# A nanobody against a betaproteobacterial replication initiation protein

The starting design was a 118-residue nanobody (VHH) whose three CDRs all lay against the target, a replication initiation protein from Betaproteobacteria, or possibly one domain of it.

Target: KSSSGWYKTTVEEFAREMEVPDSYLNNFKNLRIRVIEPAIKELVEKDGWKIEFIPEKEGRKVARLHFKFERA

Starting design: EVQLVESGGGLVQPGGSLRLSCAASGYTSSTILTGWYRQAPGKGREFVAAIFSDGSTFYADSVKGRFTISRDNSKNTVYLQMNSLRAEDTAVYYCAAITFRGRFRTYWGQGTQVTVSS

Residues are numbered sequentially along each chain, without an antibody numbering scheme. Binder CDR1 sat by target Y7, E13 and E17, while CDR2 and framework F47 covered the strands around target W49 and F69. CDR3 set F100 and F104 against the target's helices and formed salt bridges to target E17 and E42.

All structures and binding outcomes here were computed, and none was checked by measurement. Each mutant was made from, and compared with, the best design up to that point, called the baseline.

## 1. S53R/R105Y

S53R/R105Y seemed to hurt predicted binding. Binder S53 in CDR2 had rested against target Y7, while R105 in CDR3 had no lasting contact. The mutant could not be placed reliably. Arginine may have been too long for the space beside Y7, but the changes were not separated.

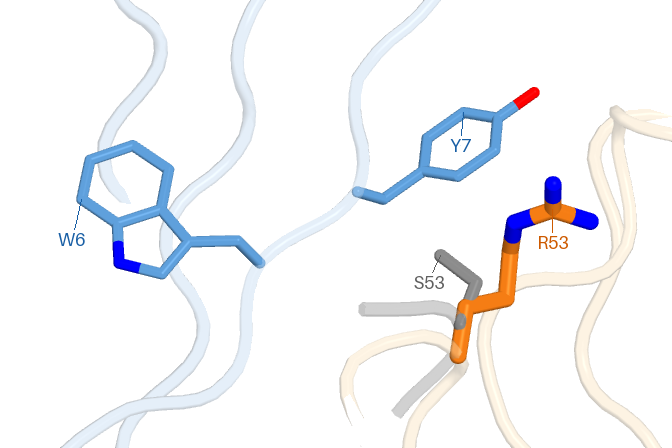
S53R near target W6 and Y7, with the old side chain gray, the new one orange and target residues blue. Only one of the repeated predictions is pictured each time, with dashes for its possible hydrogen bonds; the discussion ignores those that don't recur across predictions.

## 2. F52Y/F104W

The predicted outcome of F52Y/F104W was a large loss of binding. Binder F52 in CDR2 had covered target G5, W49 and F69, and F104 in CDR3 had nestled among F14, M18, A39 and L43. No dependable pose emerged. Either an added hydroxyl or a larger ring could have disturbed these nonpolar contacts.

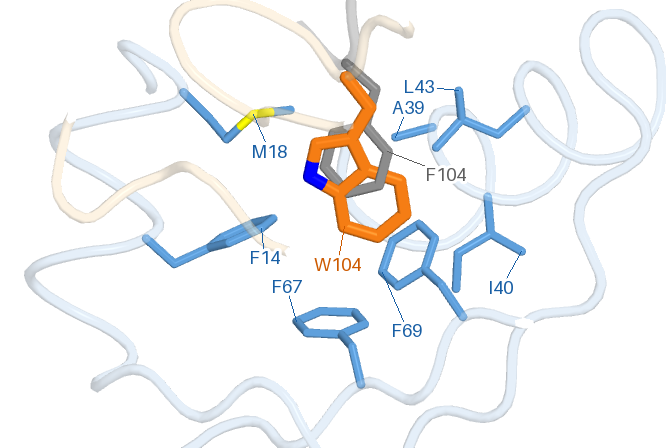
F104W among target F14, M18, A39 and L43.

## 3. S29R/T106N

Against the baseline, S29R/T106N likely tied on predicted binding and was not kept. Binder position 29 in CDR1 exchanged hydrogen bonds to target Y7 and E13 for a salt bridge to E13, perhaps an even trade. In CDR3, N106 lost the threonine's faint contact with target L43 and D47.

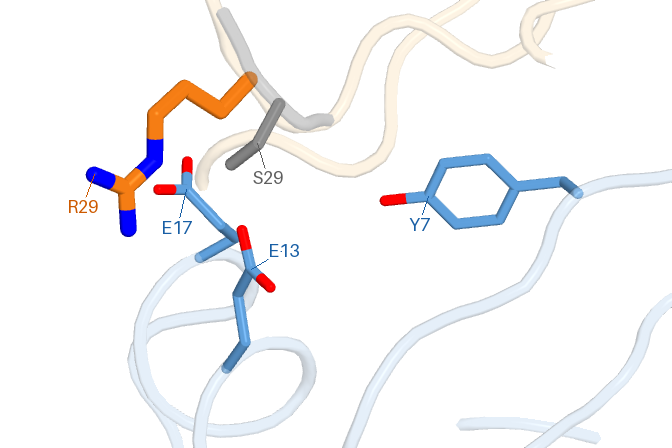
S29R beside target Y7, E13 and E17.

## 4. G102R/F104R

G102R/F104R seemed to help predicted binding and became the baseline. Binder R102 in CDR3 kept the backbone hydrogen bond to target E17 and laid its side chain along M18 and E19, which glycine could not do. R104 gave up the phenylalanine's hydrophobic contacts, but binder F100 left target M18 and reached A39 and L43. That repacking may have compensated for the missing ring.

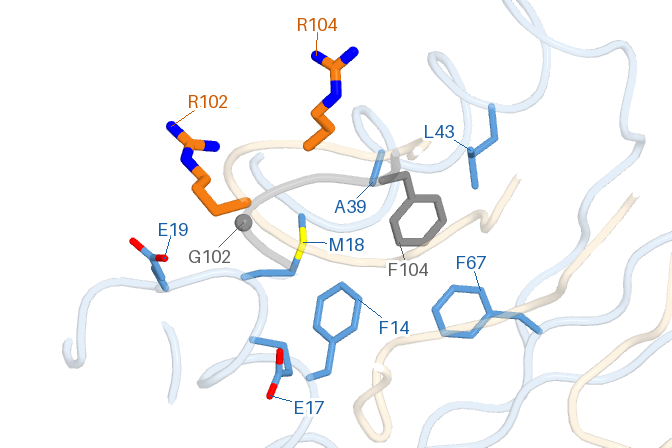
G102R and F104R with target F14, E17, M18, E19 and L43.

## 5. T28R/S29D/R101K

The computed outcome of T28R/S29D/R101K was a loss of binding. In CDR1, binder D29 lost the serine's hydrogen bonds to target Y7 and E13 and put a negative charge near E17, making repulsion a plausible cause. Binder S30 also lost a hydrogen bond to E17. R28 found no stable partner, while K101 preserved the CDR3 salt bridge.

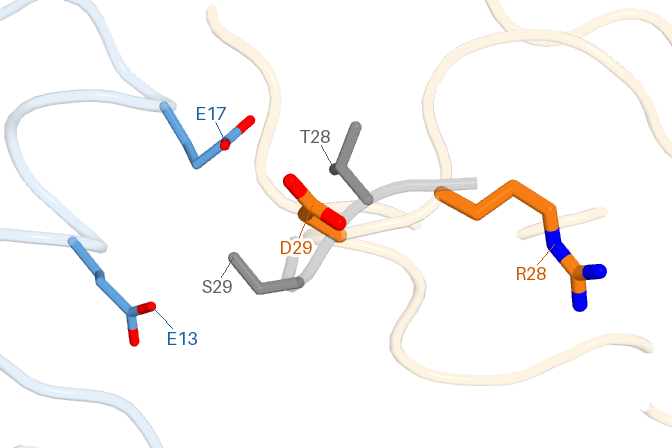
S29D and T28R near target E13 and E17.

## 6. S30K/D54S/F100Y

Against the baseline, S30K/D54S/F100Y likely lost heavily on predicted binding. Binder S30 had hydrogen-bonded to target E17, and D54 to the backbone of W6. F100 had filled a pocket of target Y7, F14, A39, L43 and F67, where a hydroxyl might be hard to bury. With the mutant's placement uncertain, no single change could be blamed.

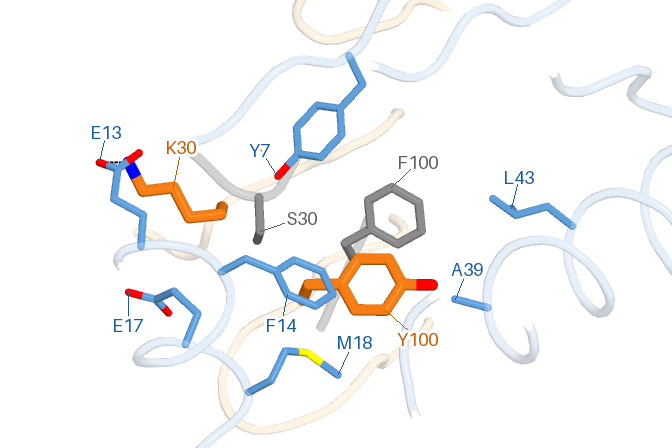
F100Y and S30K with target Y7, F14, E17 and L43.

## 7. L33F/F58L/R105S

L33F/F58L/R105S seemed to improve modelled binding, and all three changes were carried forward. Binder F33 in CDR1 met target W49, as leucine had. L58 in CDR2 kept S3, S4 and W49 but released E70 and R71. S105 gave up the packing and the salt bridge to target E42 that R105 had acquired in the baseline. Contacts were mostly lost, so they did not explain the gain.

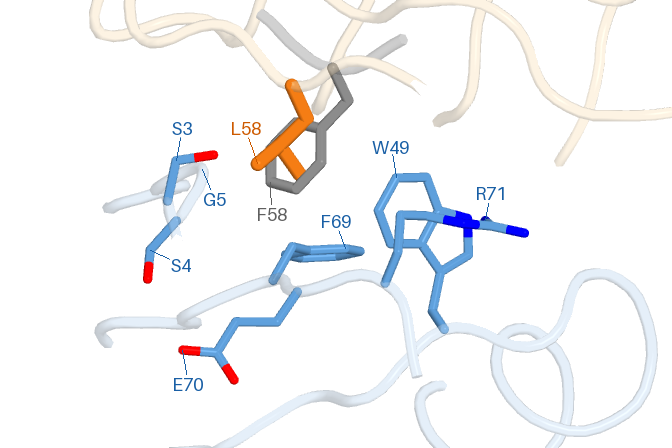
F58L against target S3, S4, W49, E70 and R71.

## 8. T31I/S105L

The predicted outcome of T31I/S105L was weaker binding. Binder L105 added contacts with target A39, E42 and L43, and F33 reached F69. In CDR1, however, I31 lost the threonine's light touch on target Y7, and binder S29 and S30 lost their hydrogen bonds to Y7 and E17. Loosening CDR1 may have cost more than the new packing supplied.

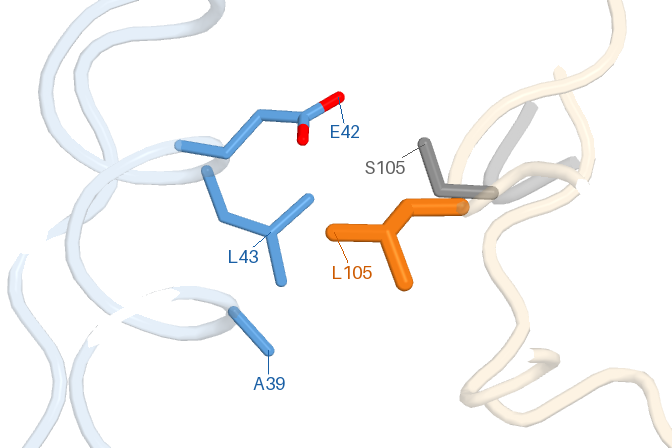
S105L beside target A39, E42 and L43.

## 9. F52Y/L58Y/R102I

Against the baseline, F52Y/L58Y/R102I likely lost by a wide margin on computed binding, and its position on the target was unresolved. Binder F52 and L58 had both leaned on target W49, so two tyrosines may have crowded that surface. Isoleucine at 102 also removed a positive charge beside target E17 and E19.

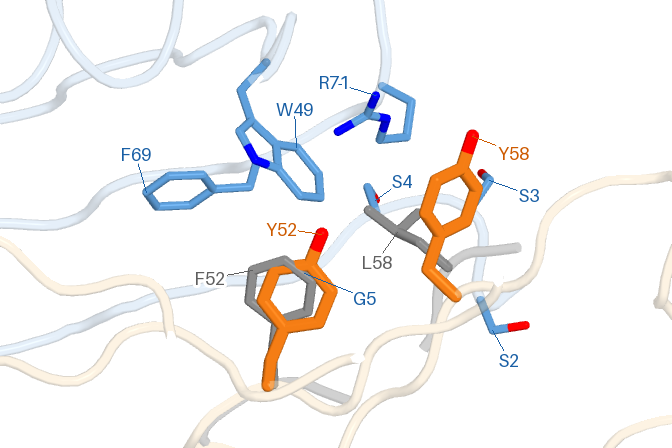
L58Y and F52Y near target S4, G5, W49 and F69.

## 10. S30F/S53Y

S30F/S53Y seemed to weaken predicted binding. Binder F30 still touched target E17 but could not make the serine's hydrogen bond. Y53 lay against target Y7, which S53 had only grazed. Trading a polar partner for a nonpolar ring beside a carboxylate may have outweighed that added contact.

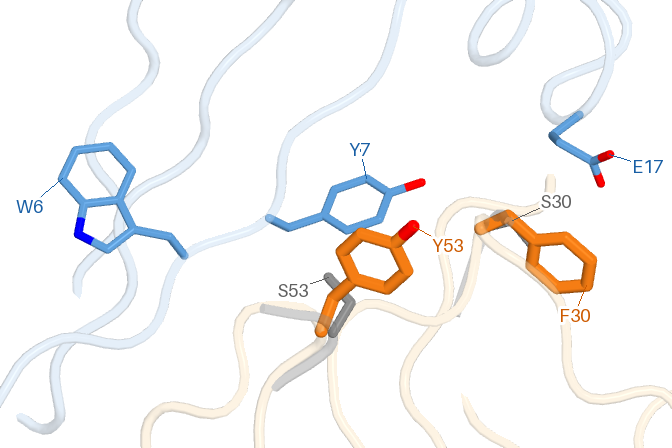
S30F and S53Y with target W6, Y7 and E17.

## 11. L58N/F100G

The modelled outcome of L58N/F100G was a steep loss of binding, with no trustworthy pose. Glycine removed the binder ring that had filled the pocket around target F14 and L43. Asparagine put a polar group where leucine had met target W49. Both changes probably reduced hydrophobic burial.

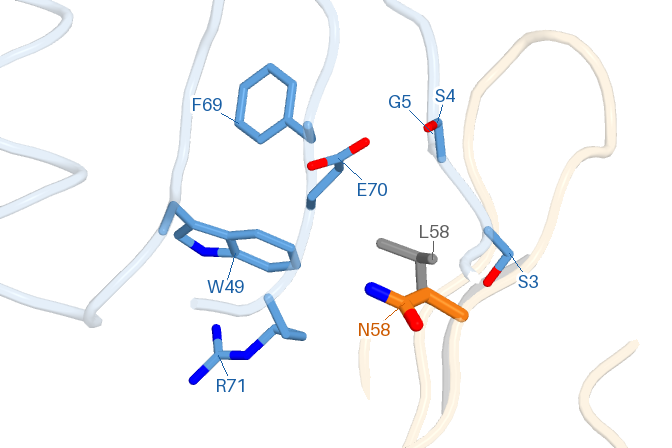
L58N, laid onto the earlier design's pose, near target S3, S4 and W49.

## 12. L58V/R102K

Against the baseline, L58V/R102K likely won on predicted binding and replaced it. Binder V58 kept target S4 and W49, left S3 and picked up R71. K102 reproduced the arginine's contacts with target E17, M18 and E19. A compact valine may have fitted the strands better, although its effect was not isolated from that of the lysine.

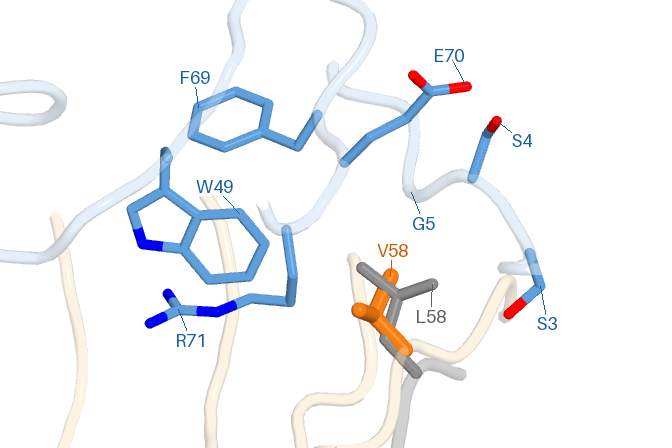
L58V against target S3, S4, W49 and R71.

## 13. Y59V/R101K/K102H

Y59V/R101K/K102H seemed not to matter for predicted binding, so the baseline stayed. Binder position 59 in CDR2 had no regular contact before or after. K101 lost the salt bridge to target E17, and D54 slipped off W6. H102 retained the lysine's contacts and added a hydrogen bond to target E19, possibly offsetting those losses.

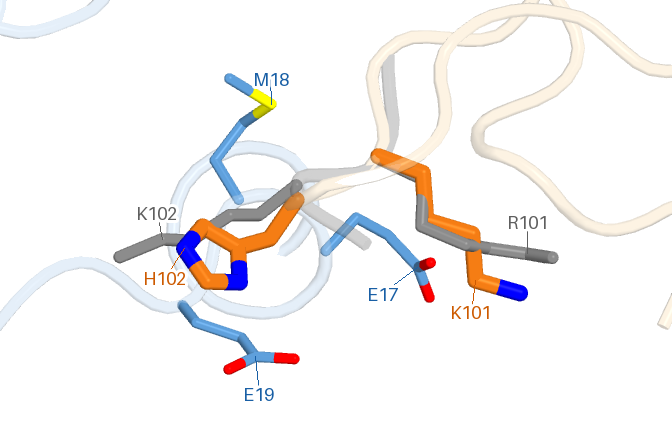
K102H and R101K beside target E17, M18 and E19.

## 14. F52I/V58I

The expected outcome of F52I/V58I was a loss of binding. Binder I52 still met target G5 and W6 but no longer reached W49 or F69. I58 added target S3 to the valine's contacts, and hydrogen bonding to the W6 backbone shifted from binder S56 to S53 and D54. The missing aromatic packing was the likeliest cost.

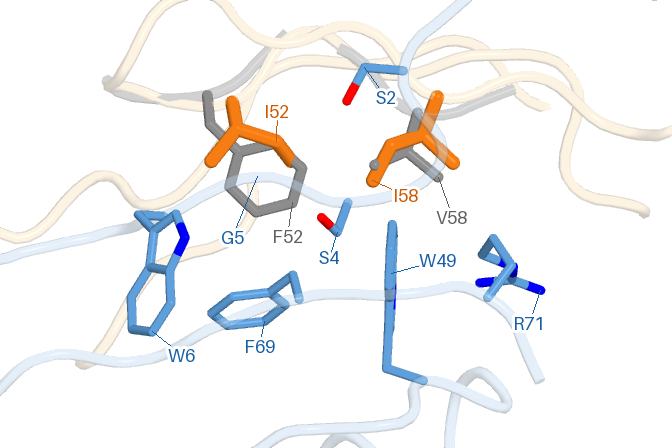
V58I and F52I with target G5, W6, W49 and F69.

## 15. F52Y/I98S

Against the baseline, F52Y/I98S likely lost badly on predicted binding. Binder Y52 kept target G5, W49 and F69 but traded W6 for S4. Binder F47 lost W49, V58 lost S4, and the hydrogen bonds around W6 rearranged. Position 98 in CDR3 only brushed the target in either form. The hydroxyl may have displaced neighbouring packing, though S98 could also have affected the loop's shape.

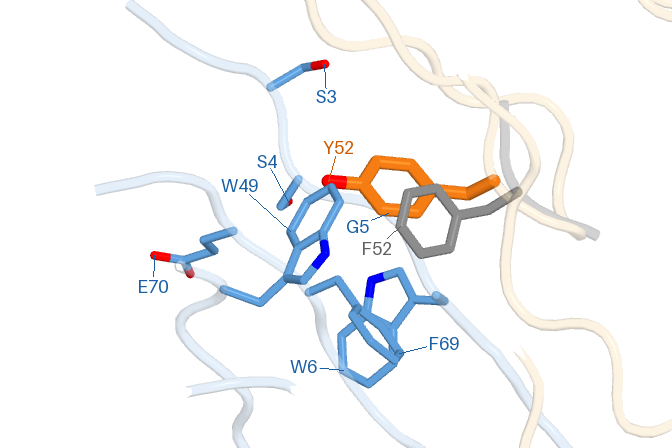
F52Y among target S4, G5, W6, W49 and F69.

## 16. T31I/V58Q

T31I/V58Q seemed to hurt computed binding severely. Binder Q58 stayed on target W49 and hydrogen-bonded to the backbone of S3, F69 and R71, but lost the valine's packing with S4 and R71. Binder S56 lost its bond to W6, while I31 remained marginal beside Y7. The new bonds may not have repaid the cost of taking an amide out of water.

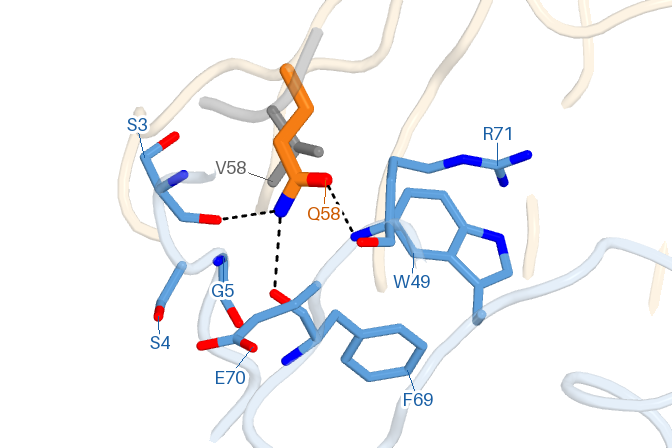
V58Q with target S3, S4, W49, F69 and R71.

## 17. F33L/K102G

The predicted outcome of F33L/K102G, which restored two starting residues, was a loss of binding. Binder L33 still touched target W49, but G102 lost its hold on E17, M18 and E19, and V58 left R71. This suggested that a side chain at 102 helped seat CDR3, although the ring at 33 may also have mattered.

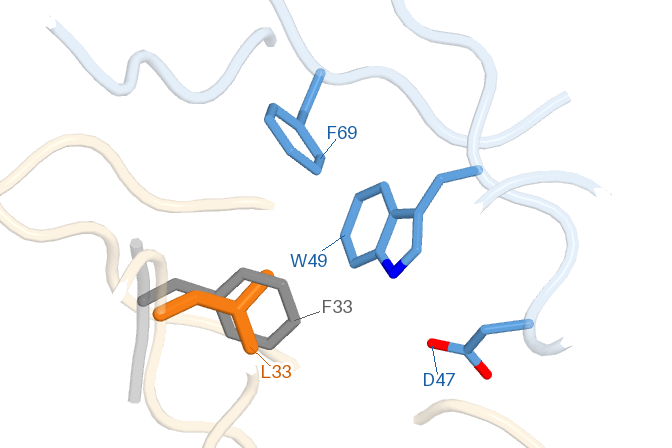
F33L near target D47, W49 and F69.

## 18. F33V/F52N

Against the baseline, F33V/F52N likely lost heavily on modelled binding and could not be positioned with confidence. Both binder phenylalanines had contacted target W49, and F52 had also covered G5, W6 and F69. A short branched side chain and a polar amide probably left too little to cover this aromatic surface.

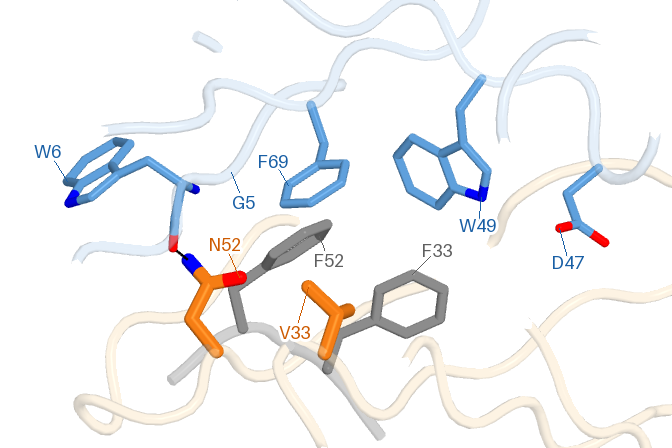
F52N and F33V with target G5, W6, W49 and F69.

## The best design and what the target favors

The best design was mutant 12, which differed from the start by L33F/F58V/G102K/F104R/R105S. Its predicted binding was far better than the start's, and its interface was modelled with confidence.

Final design: EVQLVESGGGLVQPGGSLRLSCAASGYTSSTIFTGWYRQAPGKGREFVAAIFSDGSTVYADSVKGRFTISRDNSKNTVYLQMNSLRAEDTAVYYCAAITFRKRRSTYWGQGTQVTVSS

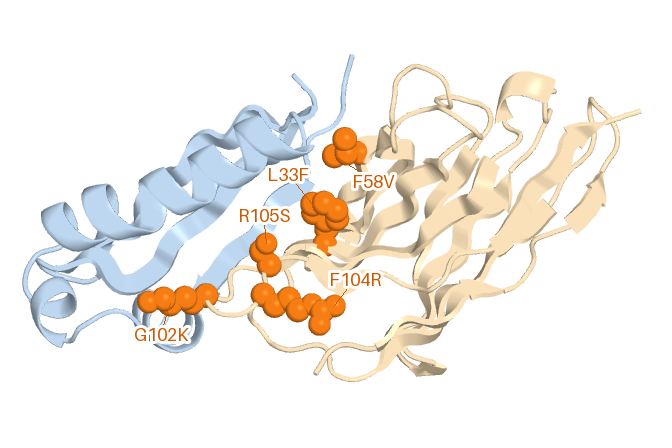
The whole final complex, with the target pale blue, the binder pale orange and side chains that differ from the start as orange spheres.

The predictions favored hydrophobic cover on two patches. On the strands, binder I32, F33, F47, F52 and V58 covered target Y7, W49, F69 and R71, with framework Y37 hydrogen-bonded to D47. Beside the helices, binder F100 filled the pocket of target Y7, F14, A39, L43 and F67. Every mutant that replaced F52 or F100 fared worse, even with tyrosine, although each carried other changes too. Position 58 did best with valine, and mutants with asparagine, glutamine or tyrosine there did far worse.

Along the acidic edge of target E13, E17 and E19, the predictions favored polar or basic partners. These were serines at binder 29 and 30, arginine at 101, and lysine at 102, where arginine and histidine made similar contacts. On the same evidence, the choices to avoid were a negative charge at 29, glycine or isoleucine at 102, bulky residues at 30 and 53, and extra polarity or lost rings in the hydrophobic patches.